# Minibinder replacements against a bacterial restriction endonuclease

The target is a bacterial restriction endonuclease.

Target sequence: MKPLLQVRSINTDSLLDKIIEAIESVECKSYFSDHIGKSQSDQKEIVSRFQKAVCFSLANKITTAKWQLEYLPSTNARDSIDIFGQTESSVIAIELDKHRADQVAKKFVSRVAILPNTKVYFVSLCYPGTANMSKPETVKYFGYCSNLAQRMGNDYAGFSIE

Starting binder sequence: LTLRDKKFLKLLDRHEKIVKAARKNFSDSVMQAFKDFFKDFDDVFADYAGEDDDFDYDDFYNQLNDAYN

Folding the sequences together gives this model.
């Protein structure tokens, strides 16, 4: 099982194509088959290992970018960007979340806001949550984020697992 | 220091203060816009309240301020 691309921004962009290809190549079944029944601490560890696997794939595919896990945008920041890439002319921000439309929208708006004066490639990478967490609703909000990214001169991709 | 030098240094100091104040006013407006947005955002998504969400707004506003200053 691999992440499924649900939405992407409509511009032709070779870096976005490489980002998508790198993420689509990551095997994810061993991480998300039974994670919901585990403790919150165990779920965080599972997501952390998957985050590293995604970052490894991105780093191998996109050698012209500097990659960091848990990137802190400022000196006193507490909340980090899960996977962060920097090219000469752009940044890549990837957020792993459960299938929650509110979290997807909130992360997109907040992360893009704190990265001014550069082109942003933003990726929502969603994995299964509880029964109240709707994949179809989340995918709808990927569409809204993609439309906003287009108007801002940025690029977007939204992925679902399961 | 010549009279011209003193005039130039005073002019430069005034300019730097005006630019700094203008930059601060802009960043304060951006900060307020996001505070208003996320207040309404949380009302729109009120039925998601009580999930395992802990978005740290204070941290976000600090990061946003750092980005603009």
């Amino acid at each position: 099982m691999k992440p499924l691309l649900q939405v992407r921004s409509i511009n032709t962009d070779s870096l976005l194509d490489k980002i998508i290809e790198a993420i689509e190549s990551v095997e994810c079944k061993s991480y998300f088959s039974d994670h919901i029944g585990k403790s919150q601490s165990d779920q965080k560890e599972i997501v952390s290992r998957f985050q590293k696997a995604v970052c490894f794939s991105l780093a191998n595919k996109i050698t012209t970018a500097k990659w960091q896990l848990e990137y802190l945008p400022s000196t006193n920041a507490r909340d980090s960007i899960d996977i962060f890439g920097q090219t000469e002319s752009s940044v890549i921000a990837i957020e792993l979340d459960k299938h929650r439309a509110d979290q997807v929208a909130k992360k997109f708006v907040s992360r893009v806001a704190i990265l001014p004066n550069t082109k942003v490639y933003f990726v929502s990478l969603c994995y299964p949550g509880t029964a109240n967490m709707s994949k179809p609703e989340t995918v709808k909000y990927f569409g809204y984020c993609s439309n906003l990214a287009q108007r801002m001169g940025n690029d977007y991709a939204g992925f679902s697992i399961e | 220091l010549t009279l011209r030098d003193k005039k130039f240094l005073k002019l430069l100091d005034r300019h730097e203060k005006i630019v700094k104040a203008a930059r601060k006013n802009f960043s304060d407006s951006v900060m307020q816009a996001f505070k208003d947005f996320f207040k309404d955002f949380d009302d729109v998504f009120a039925d998601y309240a009580g999930e395992d969400d802990d978005f740290d707004y204070d941290d976000f506003y600090n990061q946003l301020n750092d980005a603009y200053n």

All structures and outcomes here are computed predictions, with nothing measured in a lab.

## Trial 1: F41S and F45Y

Together, F41S and F45Y weaken predicted binding, so the starting binder remains the working design. In helix 2, Phe41 rests against the target's Asp102, Ala105 and Lys106, and Phe45 against its Asp102 and Tyr141. The variant cannot be placed reliably. Lost nonpolar packing is a plausible cause, but neither replacement is isolated.

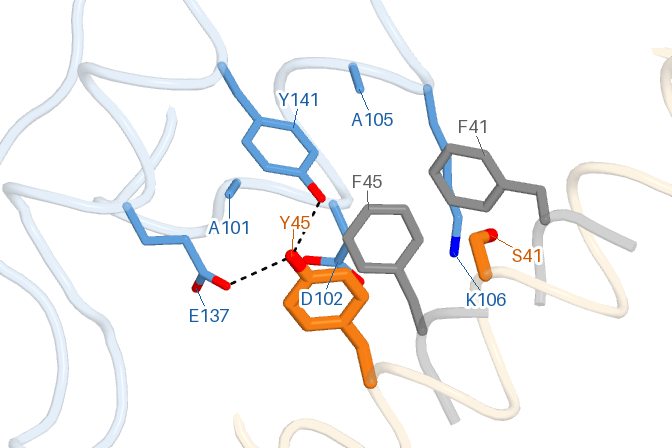
F41S and F45Y near target Asp102, Lys106 and Tyr141, with old side chains gray, new ones orange and target residues blue. Each close-up shows one of several predicted models, with close polar atoms joined by dashes; the text goes by what most predictions agree on, which may be fewer bonds.

## Trial 2: Y57D

Predicted binding is weaker with Y57D. Tyr57, in helix 3, hydrogen-bonds to target Lys106. Aspartate could attract lysine but may be too short here, and no dependable pose emerges.

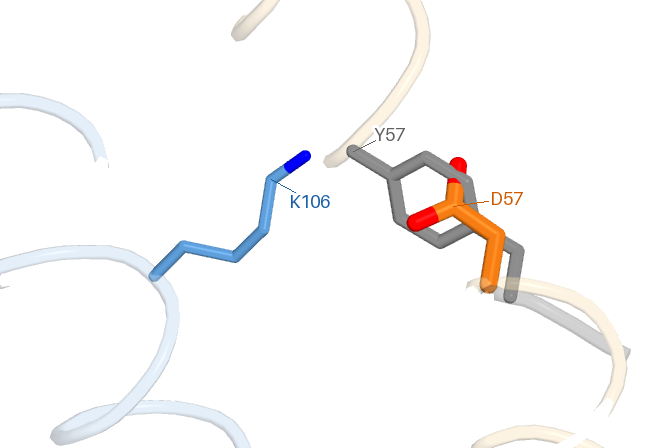
Y57D beside target Lys106.

## Trial 3: F60R

F60R gives weaker predicted binding. Phe60 in helix 3 covers target Ser110, Ala113 and Ile114, whereas the variant's placement is uncertain. This largely nonpolar patch probably offers little compensation for burying a charge.

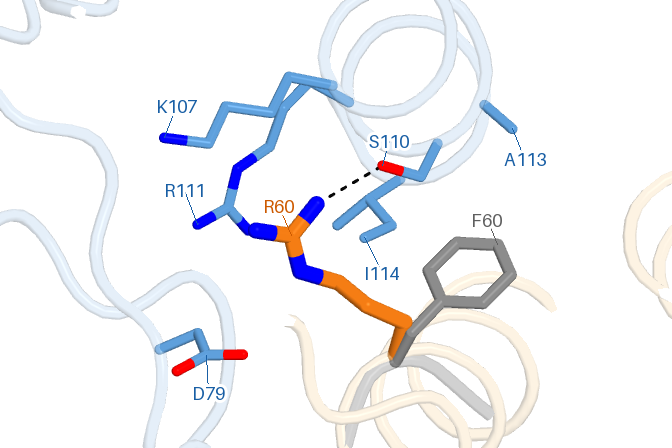
F60R near target Ser110, Ala113 and Ile114.

## Trial 4: D59N

With D59N, predicted binding weakens. Asp59 in helix 3 hydrogen-bonds to the backbone of target Arg78 and Asp79, despite sharing the latter's charge. Asparagine removes that repulsion and lies along the same loop, but keeps only the Arg78 bond, suggesting that the backbone bonds matter more.

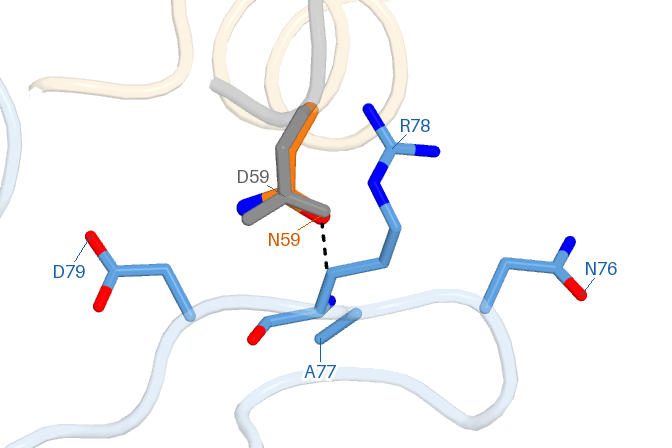
D59N beside target Ala77, Arg78 and Asp79.

## Trial 5: F38A

F38A weakens predicted binding. The Phe38 ring reaches from helix 2 to target Lys106 and Val109. Alanine presumably leaves that space unfilled, though the modelled complex is too uncertain to show it.

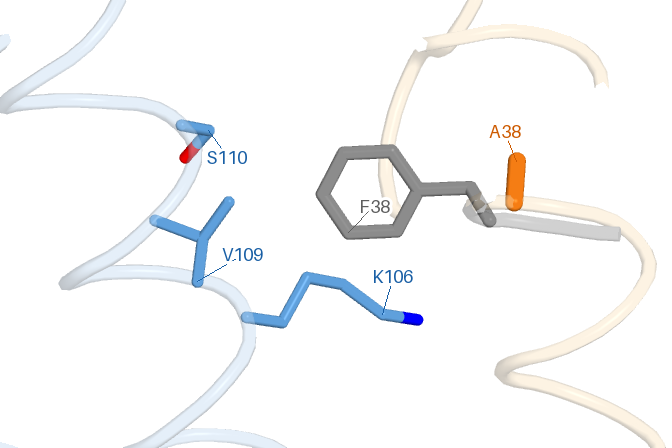
F38A near target Lys106, Val109 and Ser110.

## Trial 6: D59V

The D59V variant is predicted to bind more weakly. Valine touches target Asn76 and Asp79, but its side chain cannot make aspartate's hydrogen bonds to the loop backbone, a likely cost. Binder Asp52 also loses its salt bridge to target Lys98.

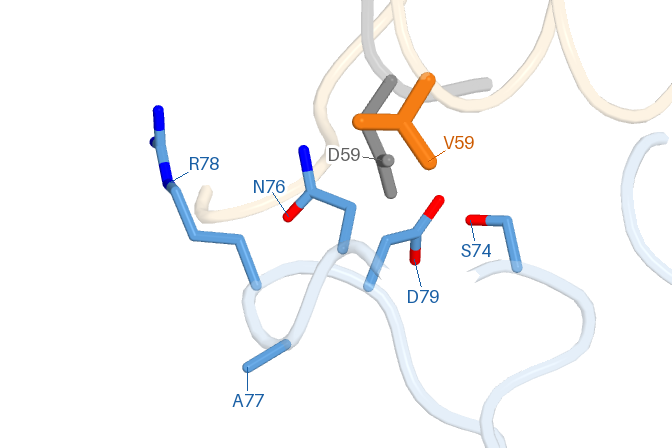
D59V beside target Asn76, Arg78 and Asp79.

## Trial 7: Y57S

Y57S leaves predicted binding weaker. Serine loses the hydrogen bond to target Lys106 and finds no lasting contact. The salt bridges from binder Asp42 and Asp52 to target Lys106 and Lys98 also disappear, so tyrosine may help organize its surroundings.

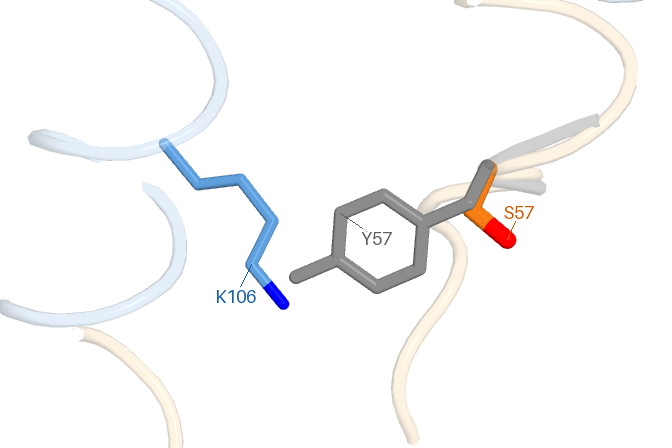
Y57S beside target Lys106.

## Trial 8: F55K and D59E

Predicted binding is far weaker after F55K and D59E. The binder's loop residue Phe55 normally lies against target Lys106 and Ser110, where lysine could be repelled. Glutamate may be too long for the backbone bonds Asp59 makes. With two replacements and no trustworthy pose, the cause stays open.

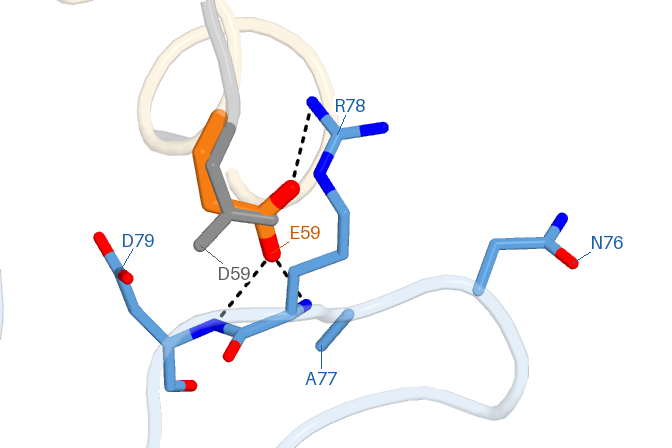
D59E near target Arg78 and Asp79.

## Trial 9: Y48Q and Q63T

Combining Y48Q with Q63T weakens predicted binding. In the binder's loop, Tyr48 leans on target Asp102, which glutamine only grazes. In helix 3, the shorter Thr63 still meets target Pro73 and Ile114 but loses Ala77 and the bond to the Asp79 backbone. Binder Asp66 also lets go of target Ser74. Either replacement could be responsible.

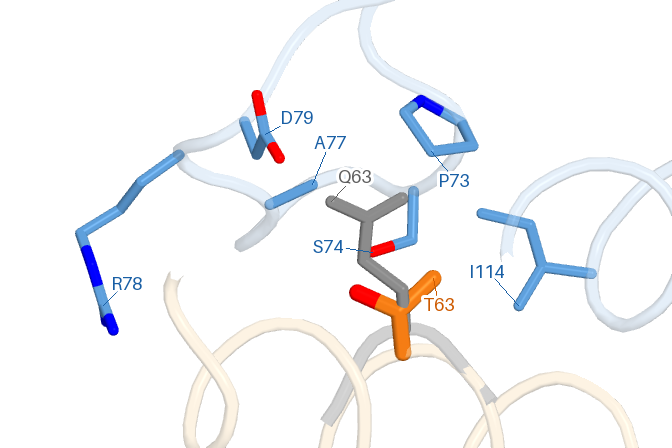
Q63T near target Pro73, Ala77, Asp79 and Ile114.

## Trial 10: Y48F and Y57K

Y48F with Y57K yields weaker predicted binding. The first removes a hydroxyl from the ring touching target Asp102, and the second swaps a hydrogen-bond partner of target Lys106 for a like charge. Repulsion is plausible, but the pose is unreliable and the effects cannot be separated.

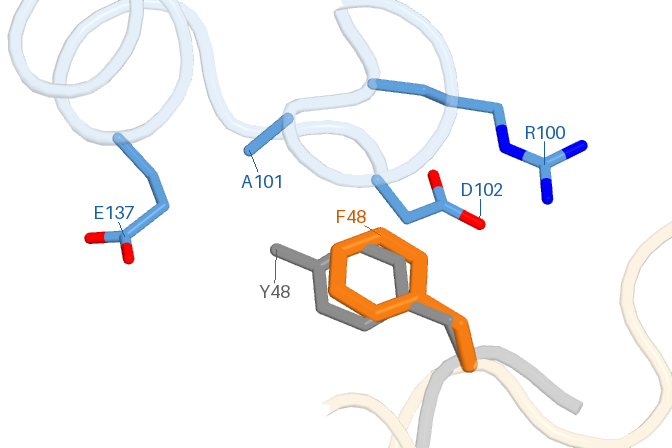
Y48F near target Arg100 and Asp102.

## Trial 11: A49E and L64M

Predicted binding is stronger with A49E and L64M, and both enter the working design. Binder loop position 49 has no stable target contact before or after. In helix 3, Leu64 touches target Ala113 and Ile114, while methionine keeps only Ala113.

Elsewhere, binder Phe38 gains target Ser110, binder Tyr68 gains target Pro116, and binder Asp53 no longer sits near the like charge of target Asp102. These shifts may help, but the replaced residues' own contacts do not explain the gain.

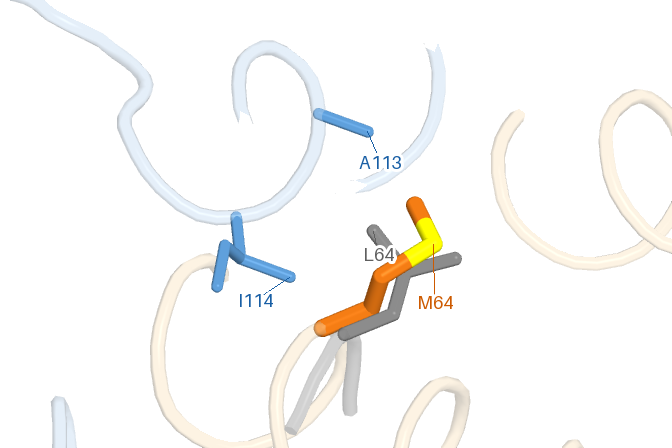
L64M beside target Ala113 and Ile114.

## Trial 12: F41A and Y57R

F41A and Y57R make predicted binding far weaker and are not kept. Alanine removes the ring lying on target Asp102, Ala105 and Lys106, while arginine replaces a hydrogen-bond partner of that lysine with a positive charge. Both could contribute, and the binder finds no well-defined position.

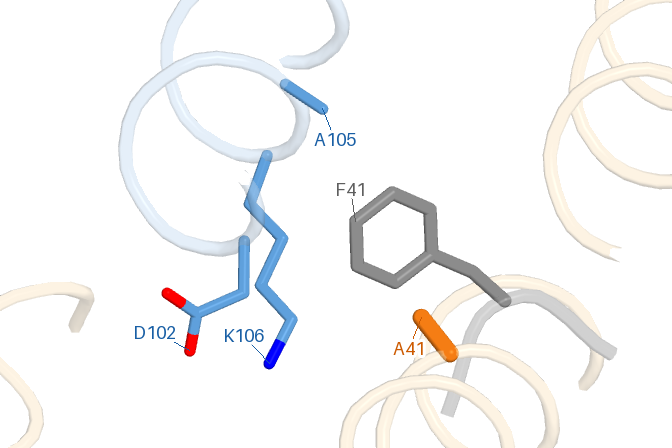
F41A near target Asp102, Ala105 and Lys106.

## Trial 13: F38Y and Y48H

Much weaker predicted binding follows F38Y and Y48H. Phe38 fits against target Lys106, Val109 and Ser110, where an added hydroxyl might be crowded. Histidine offers target Asp102 a smaller ring than Tyr48 does. The complex is too uncertain to check either idea.

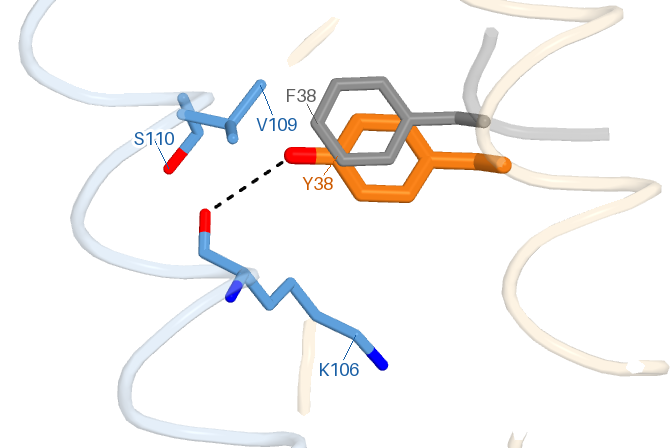
F38Y near target Lys106, Val109 and Ser110.

## Trial 14: Y68R

Y68R is predicted to bind far more weakly. Tyr68, near the end of helix 3, sits against target Pro116, whereas the variant has no reliable placement. Aromatic rings pack well against proline, and this working design may depend on that contact.

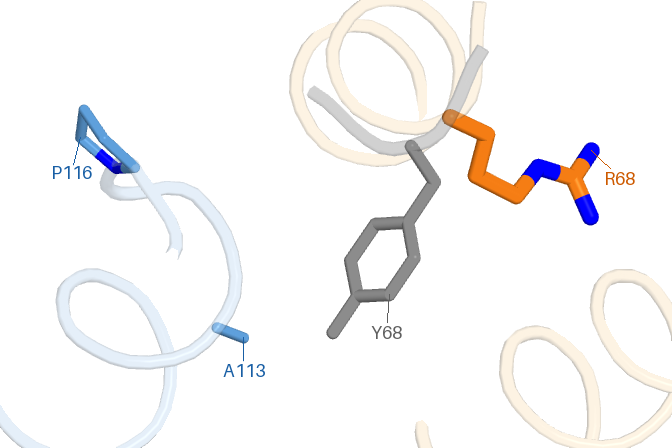
Y68R near target Ala113 and Pro116.

## Trial 15: H15F and Y68K

H15F and Y68K make predicted binding far stronger, and both are carried forward. His15 in helix 1 has no persistent target contact, but phenylalanine settles among the nonpolar target residues Val109, Val112, Ala113 and Leu148. Lys68 trades tyrosine's contact with target Pro116 for a hydrogen bond to the Ala113 backbone. Binder Arg4 gains a salt bridge to target Glu137, and binder Asp5 meets target Lys140, though it also nears the like charge of Glu137.

Recruiting helix 1 may explain the gain and make the proline contact dispensable, but neither replacement is tested alone.

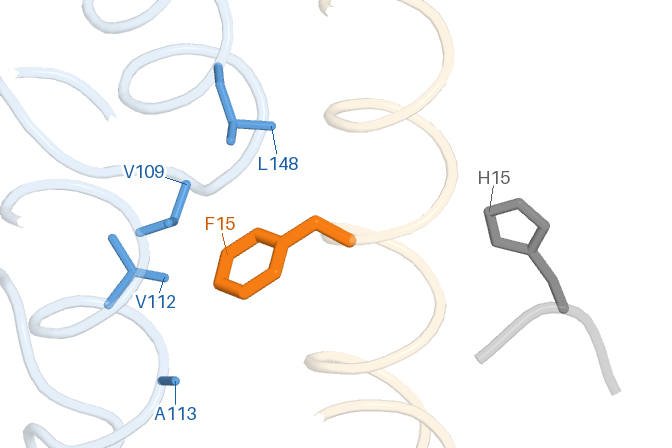
H15F among target Val109, Val112, Ala113 and Leu148, with the old binder laid onto the new pose.

## Trial 16: M64L

Restoring leucine with M64L strengthens predicted binding and updates the working design. Met64 by now touches only target Ile114, while leucine reaches Ala113 as well, perhaps because its branched shape fits better. Methionine therefore need not have caused the gain in trial 11, although the surrounding design has changed.

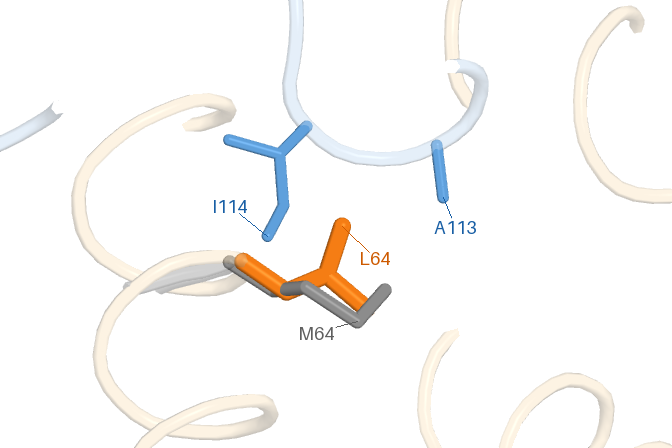
M64L beside target Ala113 and Ile114.

## Trial 17: D58E

Predicted binding is essentially unchanged by D58E, which is not kept. Asp58 in helix 3 only brushes target Arg78, and the longer glutamate forms a salt bridge with it. This may add little because binder Asp56 already pairs with that arginine.

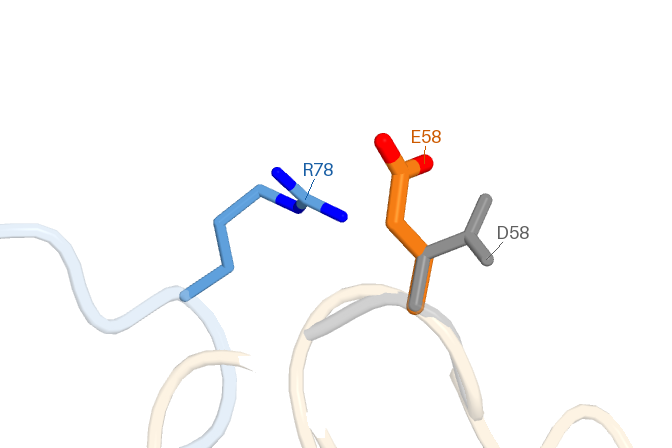
D58E beside target Arg78.

## The design with H15F, A49E and Y68K

The best design comes from trial 16. Its predicted binding is far stronger than the starting binder's, and its interface is modelled with confidence.

Final sequence: LTLRDKKFLKLLDRFEKIVKAARKNFSDSVMQAFKDFFKDFDDVFADYEGEDDDFDYDDFYNQLNDAKN

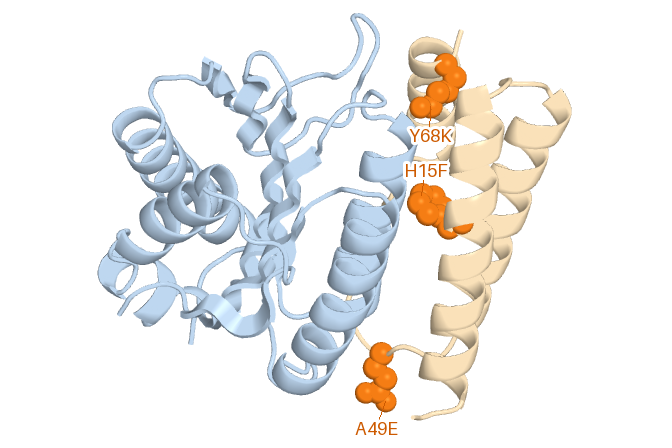
The whole final complex, with the target pale blue, the binder pale orange and the H15F, A49E and Y68K side chains as orange spheres.

## What this target wants from a binder

The predictions favor broad nonpolar coverage of the target helix from Ala105 to Ile114. Binder Phe38 and Phe60 supply large rings, and position 64 prefers leucine to methionine in the final setting. Support for Phe15, Phe41 and Phe55 comes only from paired replacements. In the final model, binder Phe8, Leu12 and Val19 extend the packing to target Tyr144, Leu148 and Met152, although these positions are not varied.

Around this core, the predictions favor polar groups with suitable reach: binder Tyr57 for target Lys106, and binder Asp59 for the backbone of target Arg78 and Asp79. Binder Gln63 and Lys68 also bond to the target backbone, but their individual value, like that of Glu49, is unresolved.

The predictions argue against shrinking the core rings, placing arginine at binder position 60, or giving up hydrogen bonds merely to remove a like charge. An extra salt bridge to target Arg78 brings no evident predicted benefit.